# A nanobody against an Anaerolineae response regulator

A tyrosine sits in a loop between two helices of our target, offering a binder both an aromatic ring and a hydroxyl group. The target is a response regulator transcription factor from Anaerolineae, possibly just one domain of it, and the binder is a nanobody.

Target sequence: MQLQIAFETKQQSPLSSREWDILLLLAEDYSNAQIARHLVISQHTVKVHLRHIFEKLEAQSRLGVVLLALRRGWLTLV

Starting nanobody: DVQLQESGGGLVQAGGSLRLSCAASGSIFSLVMVGWWRQAPGKEREFVARIIGRRSEFLADSVKGRFTISIDSAENTLALQMNRLKPEDTAVYYCFAIRGRDYWGQGTQVTVSS

The two are predicted to dock like this:
């Protein structure tokens, strides 16, 4: 599965730059530990960002976040 | 599978510059994250720089202001421009990428002499 980002629609997103980075890695099915390692931040920081993403997008789960991003055209399946 | 191949390493005097390139087997724009890590003898691999989503750039504090990371779309390569090199920058430099999993190159040696 290959995901692509539609940067032209990002201007309507409530997500910060770091939250976008986390969303992209989340969409690659990476664990919090893997995200933390690749972004060189703590797992606690990843969890805080995820909580803010869930809040901003009114999502209930990681899957919900990814599905919402796909529906809004922020991500594209290839 | 993504295959990564580094080039551009070598011996350079302190204060000098060097440009590393990393060629990817598929379109580099299909990769969610691309970047560079380095490993000096006897030390753990350390982060140098990354690009996420083709525009979110981040560099380690130790190289900020001296190194620049970029994607060359015409050449389909990831580049690391290294300026004002120091002996402490001596290491094997590894290209890495993410698309569903981690991919690593074999590394290229950079040696900075005083």
């Amino acid at each position: 599965m290959q995901l692509q980002i539609a940067f032209e629609t990002k201007q309507q997103s409530p997500l910060s730059s770091r939250e976008w980075d986390i969303l992209l890695l989340l969409a690659e099915d990476y664990s919090n530990a893997q995200i933390a390692r690749h972004l060189v931040i703590s797992q606690h920081t990843v969890k805080v960002h995820l909580r803010h993403i869930f809040e901003k997008l009114e999502a209930q789960s990681r899957l919900g976040v990814v599905l919402l991003a796909l529906r809004r055209g922020w991500l594209t399946l290839v | 599978d993504v295959q990564l191949q580094e080039s551009g390493g070598g011996l350079v005097q302190a204060g000098g510059s060097l440009r590393l390139s990393c060629a990817a087997s598929g379109s580099i724009f299909s990769l969610v994250m691309v970047g560079w890590w380095r490993q000096a003898p006897g030390k753990e691999r350390e982060f140098v720089a990354r690009i996420i989503g083709r525009r979110s750039e981040f560099l380690a504090d130790s190289v900020k202001g001296r190194f620049t990371i970029s994607i060359d779309s015409a050449e389909n390569t990831l580049a690391l421009q290294m300026n004002r090199l120091k002996p402490e920058d001596t290491a094997v430099y590894y290209c890495f990428a993410i698309r569903g999993r981690d991919y690593w190159g074999q590394g290229t040696q950079v040696t900075v002499s005083s």

Every structure here, and every gain or loss, is a computational estimate rather than a measurement. Numbering runs sequentially along each chain and follows no antibody scheme.

At the start, the nanobody's third binding loop, CDR3, meets that tyrosine, Tyr30, along with target Glu28 and His38. CDR1 lies against target Leu24 and Leu25, while CDR2 reaches target Phe7, Asp21 and Leu39. All substitutions are in the binder.

## Around target Tyr30 and His38

Met33Leu, in CDR1, ranks lower than the starting design. Methionine rests against target Leu25 and His38, whereas leucine only grazes them, and binder Arg50 loses its hydrogen bond to the backbone of target Leu39. The shorter, branched side chain probably lacks the necessary reach, and Met33 stays.

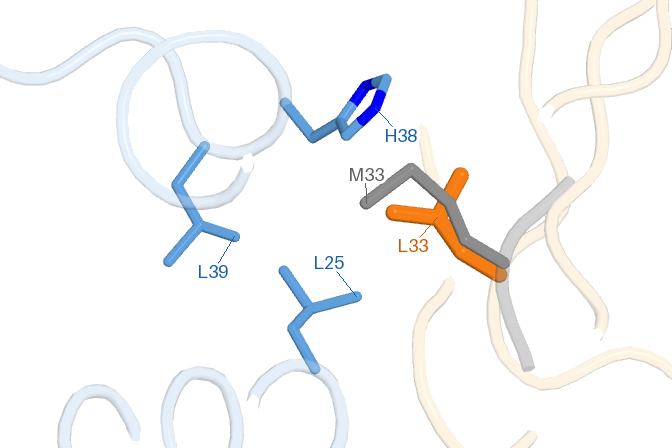
Met33Leu, with the old side chain in gray, the new one in orange, and target Leu25, His38 and Leu39 in blue. Here and below, any dashes link polar atoms that lie close in one sampled model; the text counts only contacts that most of the models share.

Arg55Val/Gly100Ile/Arg101Leu is predicted to be very damaging. In the starting design, CDR2 Arg55 leans on target Phe7, and the backbones of CDR3 Gly100 and Arg101 hydrogen-bond to target Glu28 and Tyr30, respectively. The mutant cannot be placed reliably on the target. Replacing flexible glycine may distort CDR3, but the three effects cannot be separated.

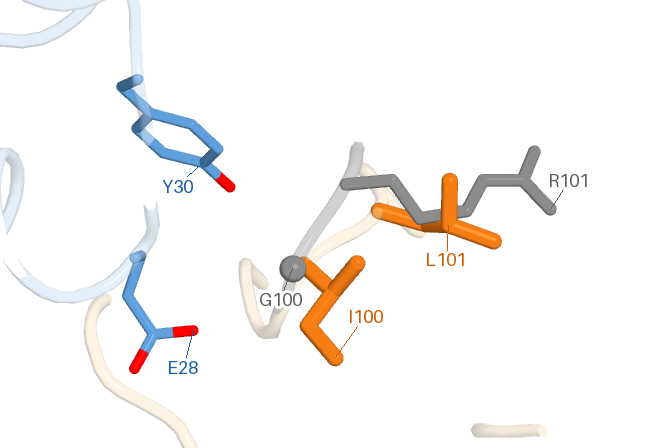
Gly100Ile and Arg101Leu beside target Glu28 and Tyr30.

Arg55Glu/Ile98Val/Arg99Lys outperforms the start in silico and becomes the best design so far. Binder residue 55 leaves target Phe7 and just brushes Thr9. In CDR3, the smaller Val98 keeps target Tyr30 and trades His38 for Glu28, while Lys99 exchanges target Gln2 for faint contact with Gln4 and Glu28. Target Phe7 now meets binder Val32, and its backbone hydrogen-bonds to binder Arg54. This rearrangement may explain the gain, though no single substitution can be credited.

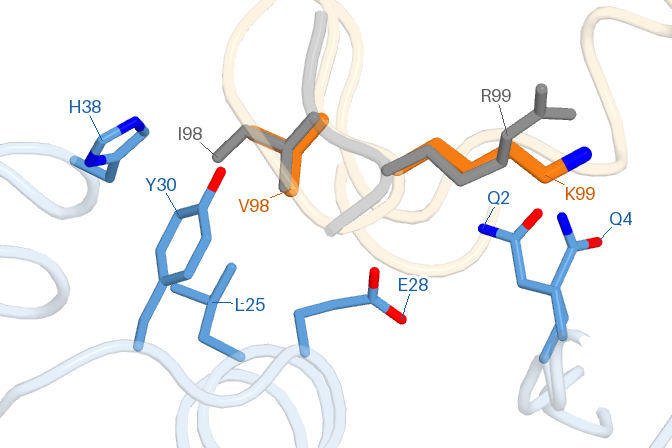
Ile98Val and Arg99Lys among target Gln2, Gln4, Glu28, Tyr30 and His38.

Val98Met ranks far lower than this new design. Methionine reaches target Leu25 and His38 and keeps Tyr30, but leaves Glu28, and binder Asp102 loses its hydrogen bonding to target Tyr30. A long side chain here seems to buy nonpolar contact at the expense of a neighbor's polar bonds.

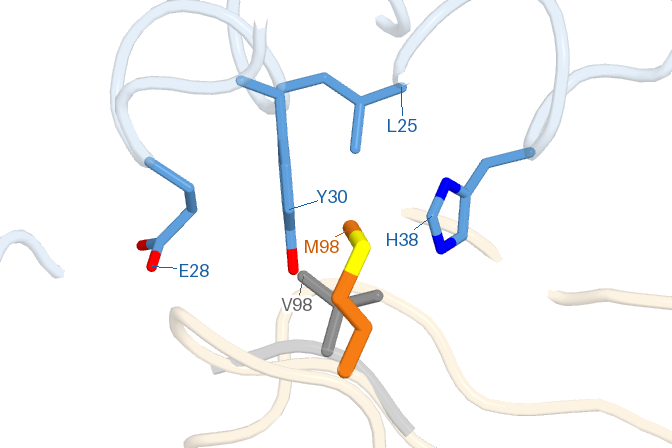
Val98Met with target Leu25, Glu28, Tyr30 and His38.

Gly100Tyr/Asp102Glu underperforms severely in silico. Before the change, binder Gly100 bonds through its backbone to target Glu28, and Asp102 hydrogen-bonds to target Tyr30 and His38. No trustworthy complex emerges afterward. Either the bulky ring or the longer acid could upset this part of CDR3.

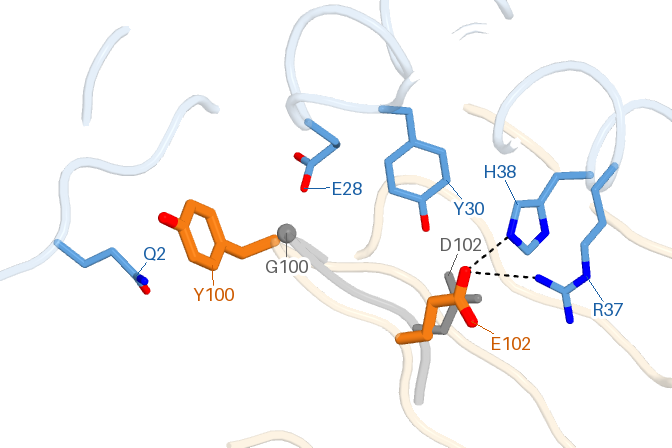
Gly100Tyr and Asp102Glu near target Glu28, Tyr30, Arg37 and His38.

## The target's helices and Phe7 strand

Arg50Gln, in CDR2, is predicted to be advantageous and is carried forward. Arginine at this stage simply lies against target Leu39, whereas glutamine hydrogen-bonds to the backbone of target His38. Binder Ile52 gains contact with target Leu25, binder Phe58 with target Arg18, and binder Ser56 bonds to target Ser17, although binder Arg101 loses its backbone bond to target Tyr30. In the starting model Arg50 lies near target Arg18, so a neutral amide may also relieve repulsion between positive charges.

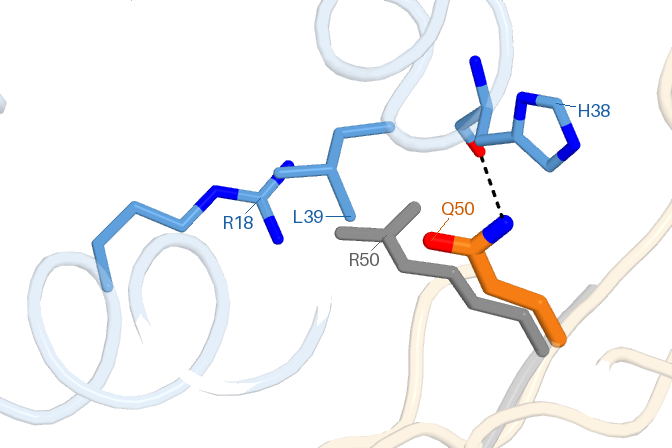
Arg50Gln with target Arg18, His38 and Leu39.

Phe29Tyr/Gly53Asn/Phe96His ranks far below the best design so far. Beforehand, CDR1 Phe29 skims target Phe7, CDR2 Gly53 skims target Phe7 and Leu24, and CDR3 Phe96 sits against target His38. Each replacement is more polar, which may suit these surfaces poorly, but the mutant's placement is too uncertain to show a cause.

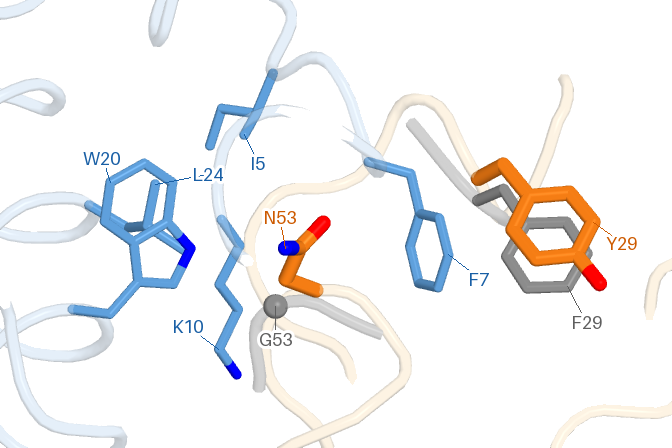
Phe29Tyr and Gly53Asn near target Ile5, Phe7, Trp20 and Leu24.

Ile52Tyr/Ser56Val/Val98Thr is predicted to be very harmful. With no dependable model of the complex, we can reason only from the old contacts. Tyrosine may crowd the space that binder Ile52 fills against target Asp21 and Leu25. Valine lacks the hydroxyl of Ser56, a residue bonded to target Ser17 and Asp21, and threonine adds polarity beside target Tyr30.

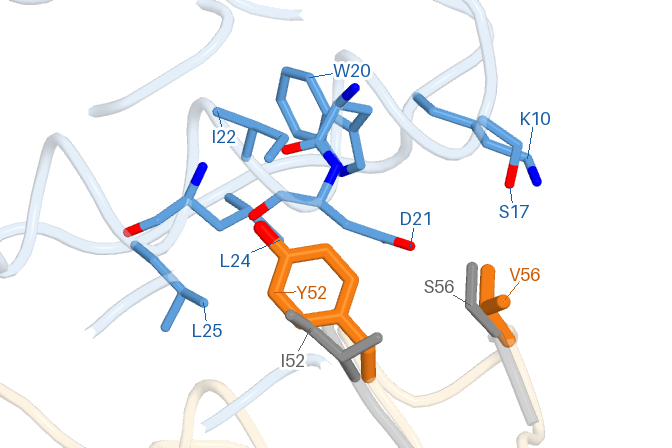
Ile52Tyr and Ser56Val, overlaid on the earlier design's pose, with target Ser17, Asp21, Leu24 and Leu25.

Val32Ser/Arg54Phe underperforms by a wide margin in silico. In CDR1, serine keeps valine's contacts with target Leu24 and Glu28 and adds a hydrogen bond to the latter, but lets go of target Phe7. Binder Phe54 finds no stable partner, where arginine held both Phe7 and its backbone. Smaller shifts, including binder Glu55 moving onto target Phe7, apparently do not compensate for the looser hold on this strand.

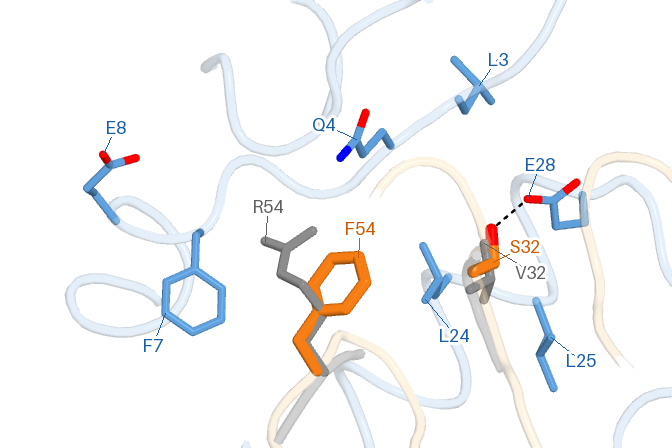
Val32Ser and Arg54Phe with target Phe7, Leu24 and Glu28.

Gly53His ranks far lower too. Where glycine hardly reaches the target, histidine presses on Phe7 and Leu24 and hydrogen-bonds to the backbone of Phe7 and Glu8. However, binder Arg54 loses its hold on target Phe7, and binder Ile52 leaves target Leu25. The new side chain seems to displace interactions worth more than those it makes.

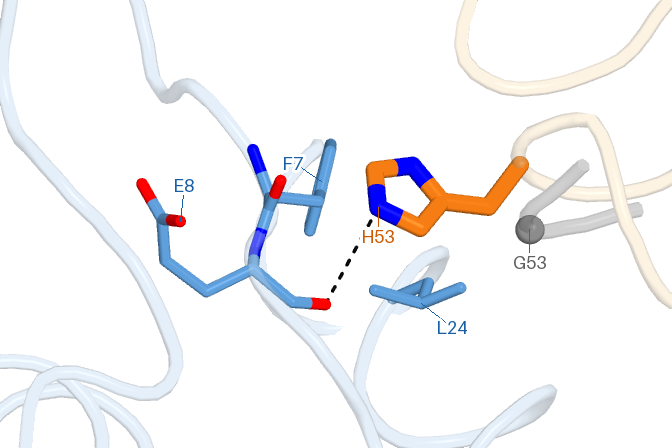
Gly53His beside target Phe7, Glu8 and Leu24.

Arg54Lys/Phe96Tyr is predicted to be highly damaging, conservative as both substitutions look. Lysine still touches target Phe7 but lacks arginine's bond to its backbone, perhaps because an amine cannot match the reach of a guanidinium group. Tyrosine keeps the contact with target His38 and adds a hydrogen bond. Meanwhile, binder Ser56 loses its bond to target Ser17, and binder Asp102 its backbone bond to target Tyr30. Either substitution could be responsible.

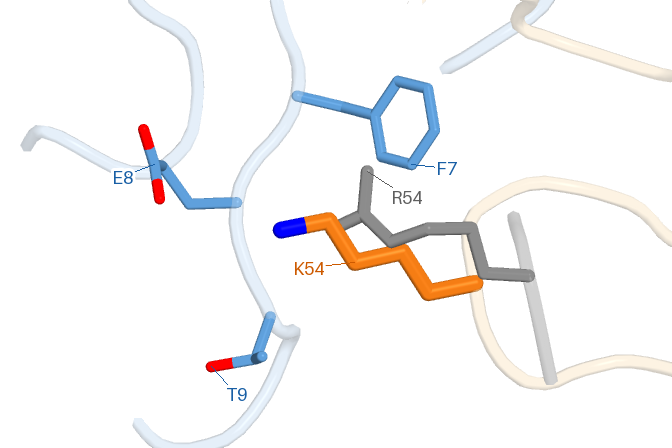
Arg54Lys with target Phe7, Glu8 and Thr9.

Ile52Trp greatly underperforms the best design so far in silico. Isoleucine fits against target Asp21 and Leu25, while the tryptophan mutant has no convincing placement. Together with the earlier mutant carrying Tyr52, this suggests that the helix surface leaves too little room for a large ring.

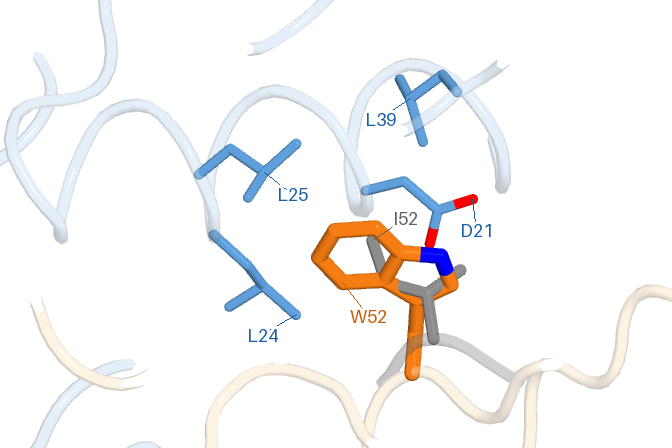
Ile52Trp with target Asp21, Leu24, Leu25 and Leu39.

## Across the CDR2 and CDR3 contacts

Phe29Leu/Phe58Val/Asp102Gln ranks much lower. Binder residue 29 remains at the fringe of target Phe7, and CDR2 residue 58 moves from target Arg18 to Leu39. Gln102 still hydrogen-bonds to target Tyr30, but loses aspartate's backbone bond to it and its hold on target His38. That loss is a plausible cause, despite added packing by binder Val32, Met33 and Gln50, but this mutant does not isolate it.

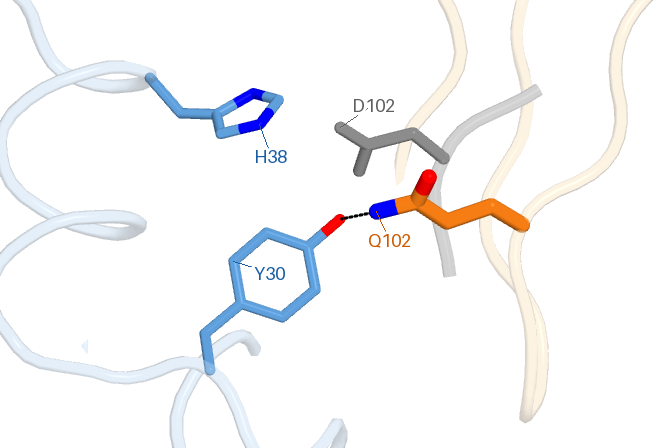
Asp102Gln beside target Tyr30 and His38.

For Arg54Ile/Val98Thr/Gly100His, the predicted effect is strongly harmful. Isoleucine gives up arginine's interactions with target Phe7 and finds no lasting replacement. Threonine adds a hydrogen bond to target Tyr30 and contact with His38, and His100 preserves the backbone bond to target Glu28. Yet binder Asp102 loses its backbone bond to Tyr30 and its packing against His38, so both CDR2 and CDR3 may contribute to the drop.

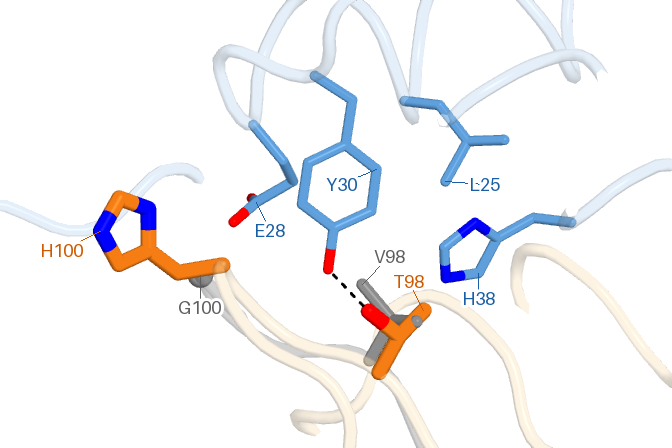
Val98Thr and Gly100His with target Leu25, Glu28, Tyr30 and His38.

Phe29Leu/Ser56Asp is predicted to be helpful, and both substitutions are kept. Leucine, like phenylalanine, only grazes target Phe7. Aspartate gives up serine's hydrogen bonds to target Ser17 and Asp21 and forms a salt bridge with target Lys10. Binder Glu55 now rests on target Thr9 and bonds to the backbone of Lys10, while binder Ile52 shifts from target Leu25 to Leu39. Engaging Lys10 plausibly outweighs placing Asp56 against the like-charged target Asp21, although a contribution from Leu29 cannot be excluded.

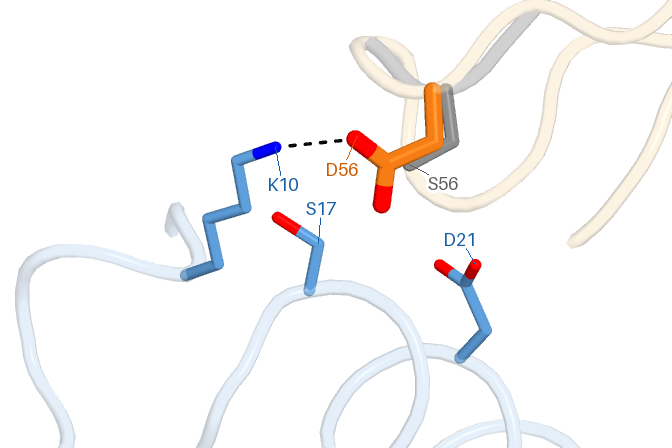
Ser56Asp with target Lys10, Ser17 and Asp21.

Arg54Phe/Phe58Glu/Gly100Arg ranks far lower than that design. It replaces the arginine bonded to target Phe7, the ring lying on target Arg18 and the glycine bonded to target Glu28. Glutamate might be expected to pair with Arg18, but no reliable complex is obtained, so the contacts cannot explain the result.

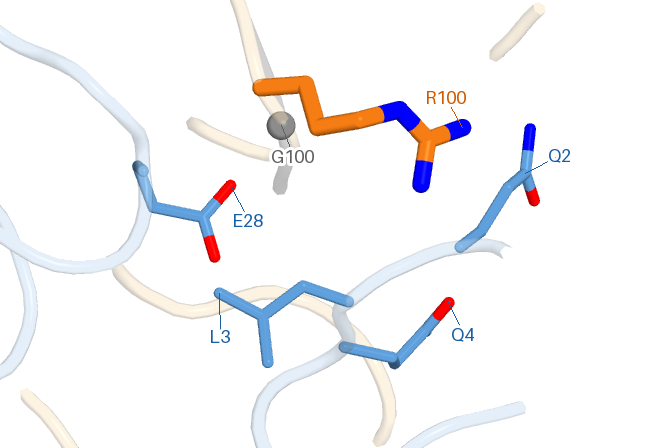
Gly100Arg near target Gln2, Leu3, Gln4 and Glu28.

## The whole interface

The best design overall carries Phe29Leu/Arg50Gln/Arg55Glu/Ser56Asp/Ile98Val/Arg99Lys. It ranks far higher than the start, and its interface is predicted with confidence.

Final nanobody: DVQLQESGGGLVQAGGSLRLSCAASGSILSLVMVGWWRQAPGKEREFVAQIIGREDEFLADSVKGRFTISIDSAENTLALQMNRLKPEDTAVYYCFAVKGRDYWGQGTQVTVSS

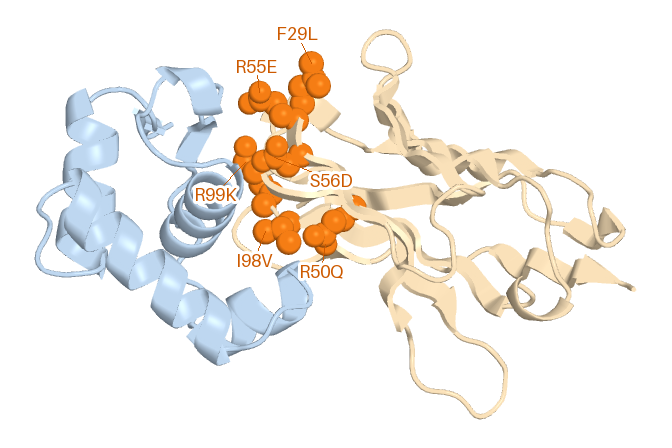
The final complex, with the target in pale blue, the binder in pale orange and the side chains that differ from the start as orange spheres.

Around target Glu28, Tyr30 and His38, the predictions favor a binder with flexible Met33, aromatic Phe96, compact Val98, Gly100 and the short acid Asp102. Along the target helices, they favor neutral, polar Gln50 over arginine, the only gain traced to a single substitution, together with aliphatic Ile52 and with Phe58 against target Arg18. At target Phe7 they favor nonpolar Val32, Gly53 and an Arg54 that reaches the backbone, and near target Lys10 the acids Glu55 and Asp56. Many of these preferences come from combined substitutions and remain tentative.

The predictions argue against bulky rings at binder positions 52 and 53, leucine at 33 and methionine at 98. They also disfavor new contacts that come at the cost of binder Arg54's bond to target Phe7 or binder Asp102's backbone bond to target Tyr30.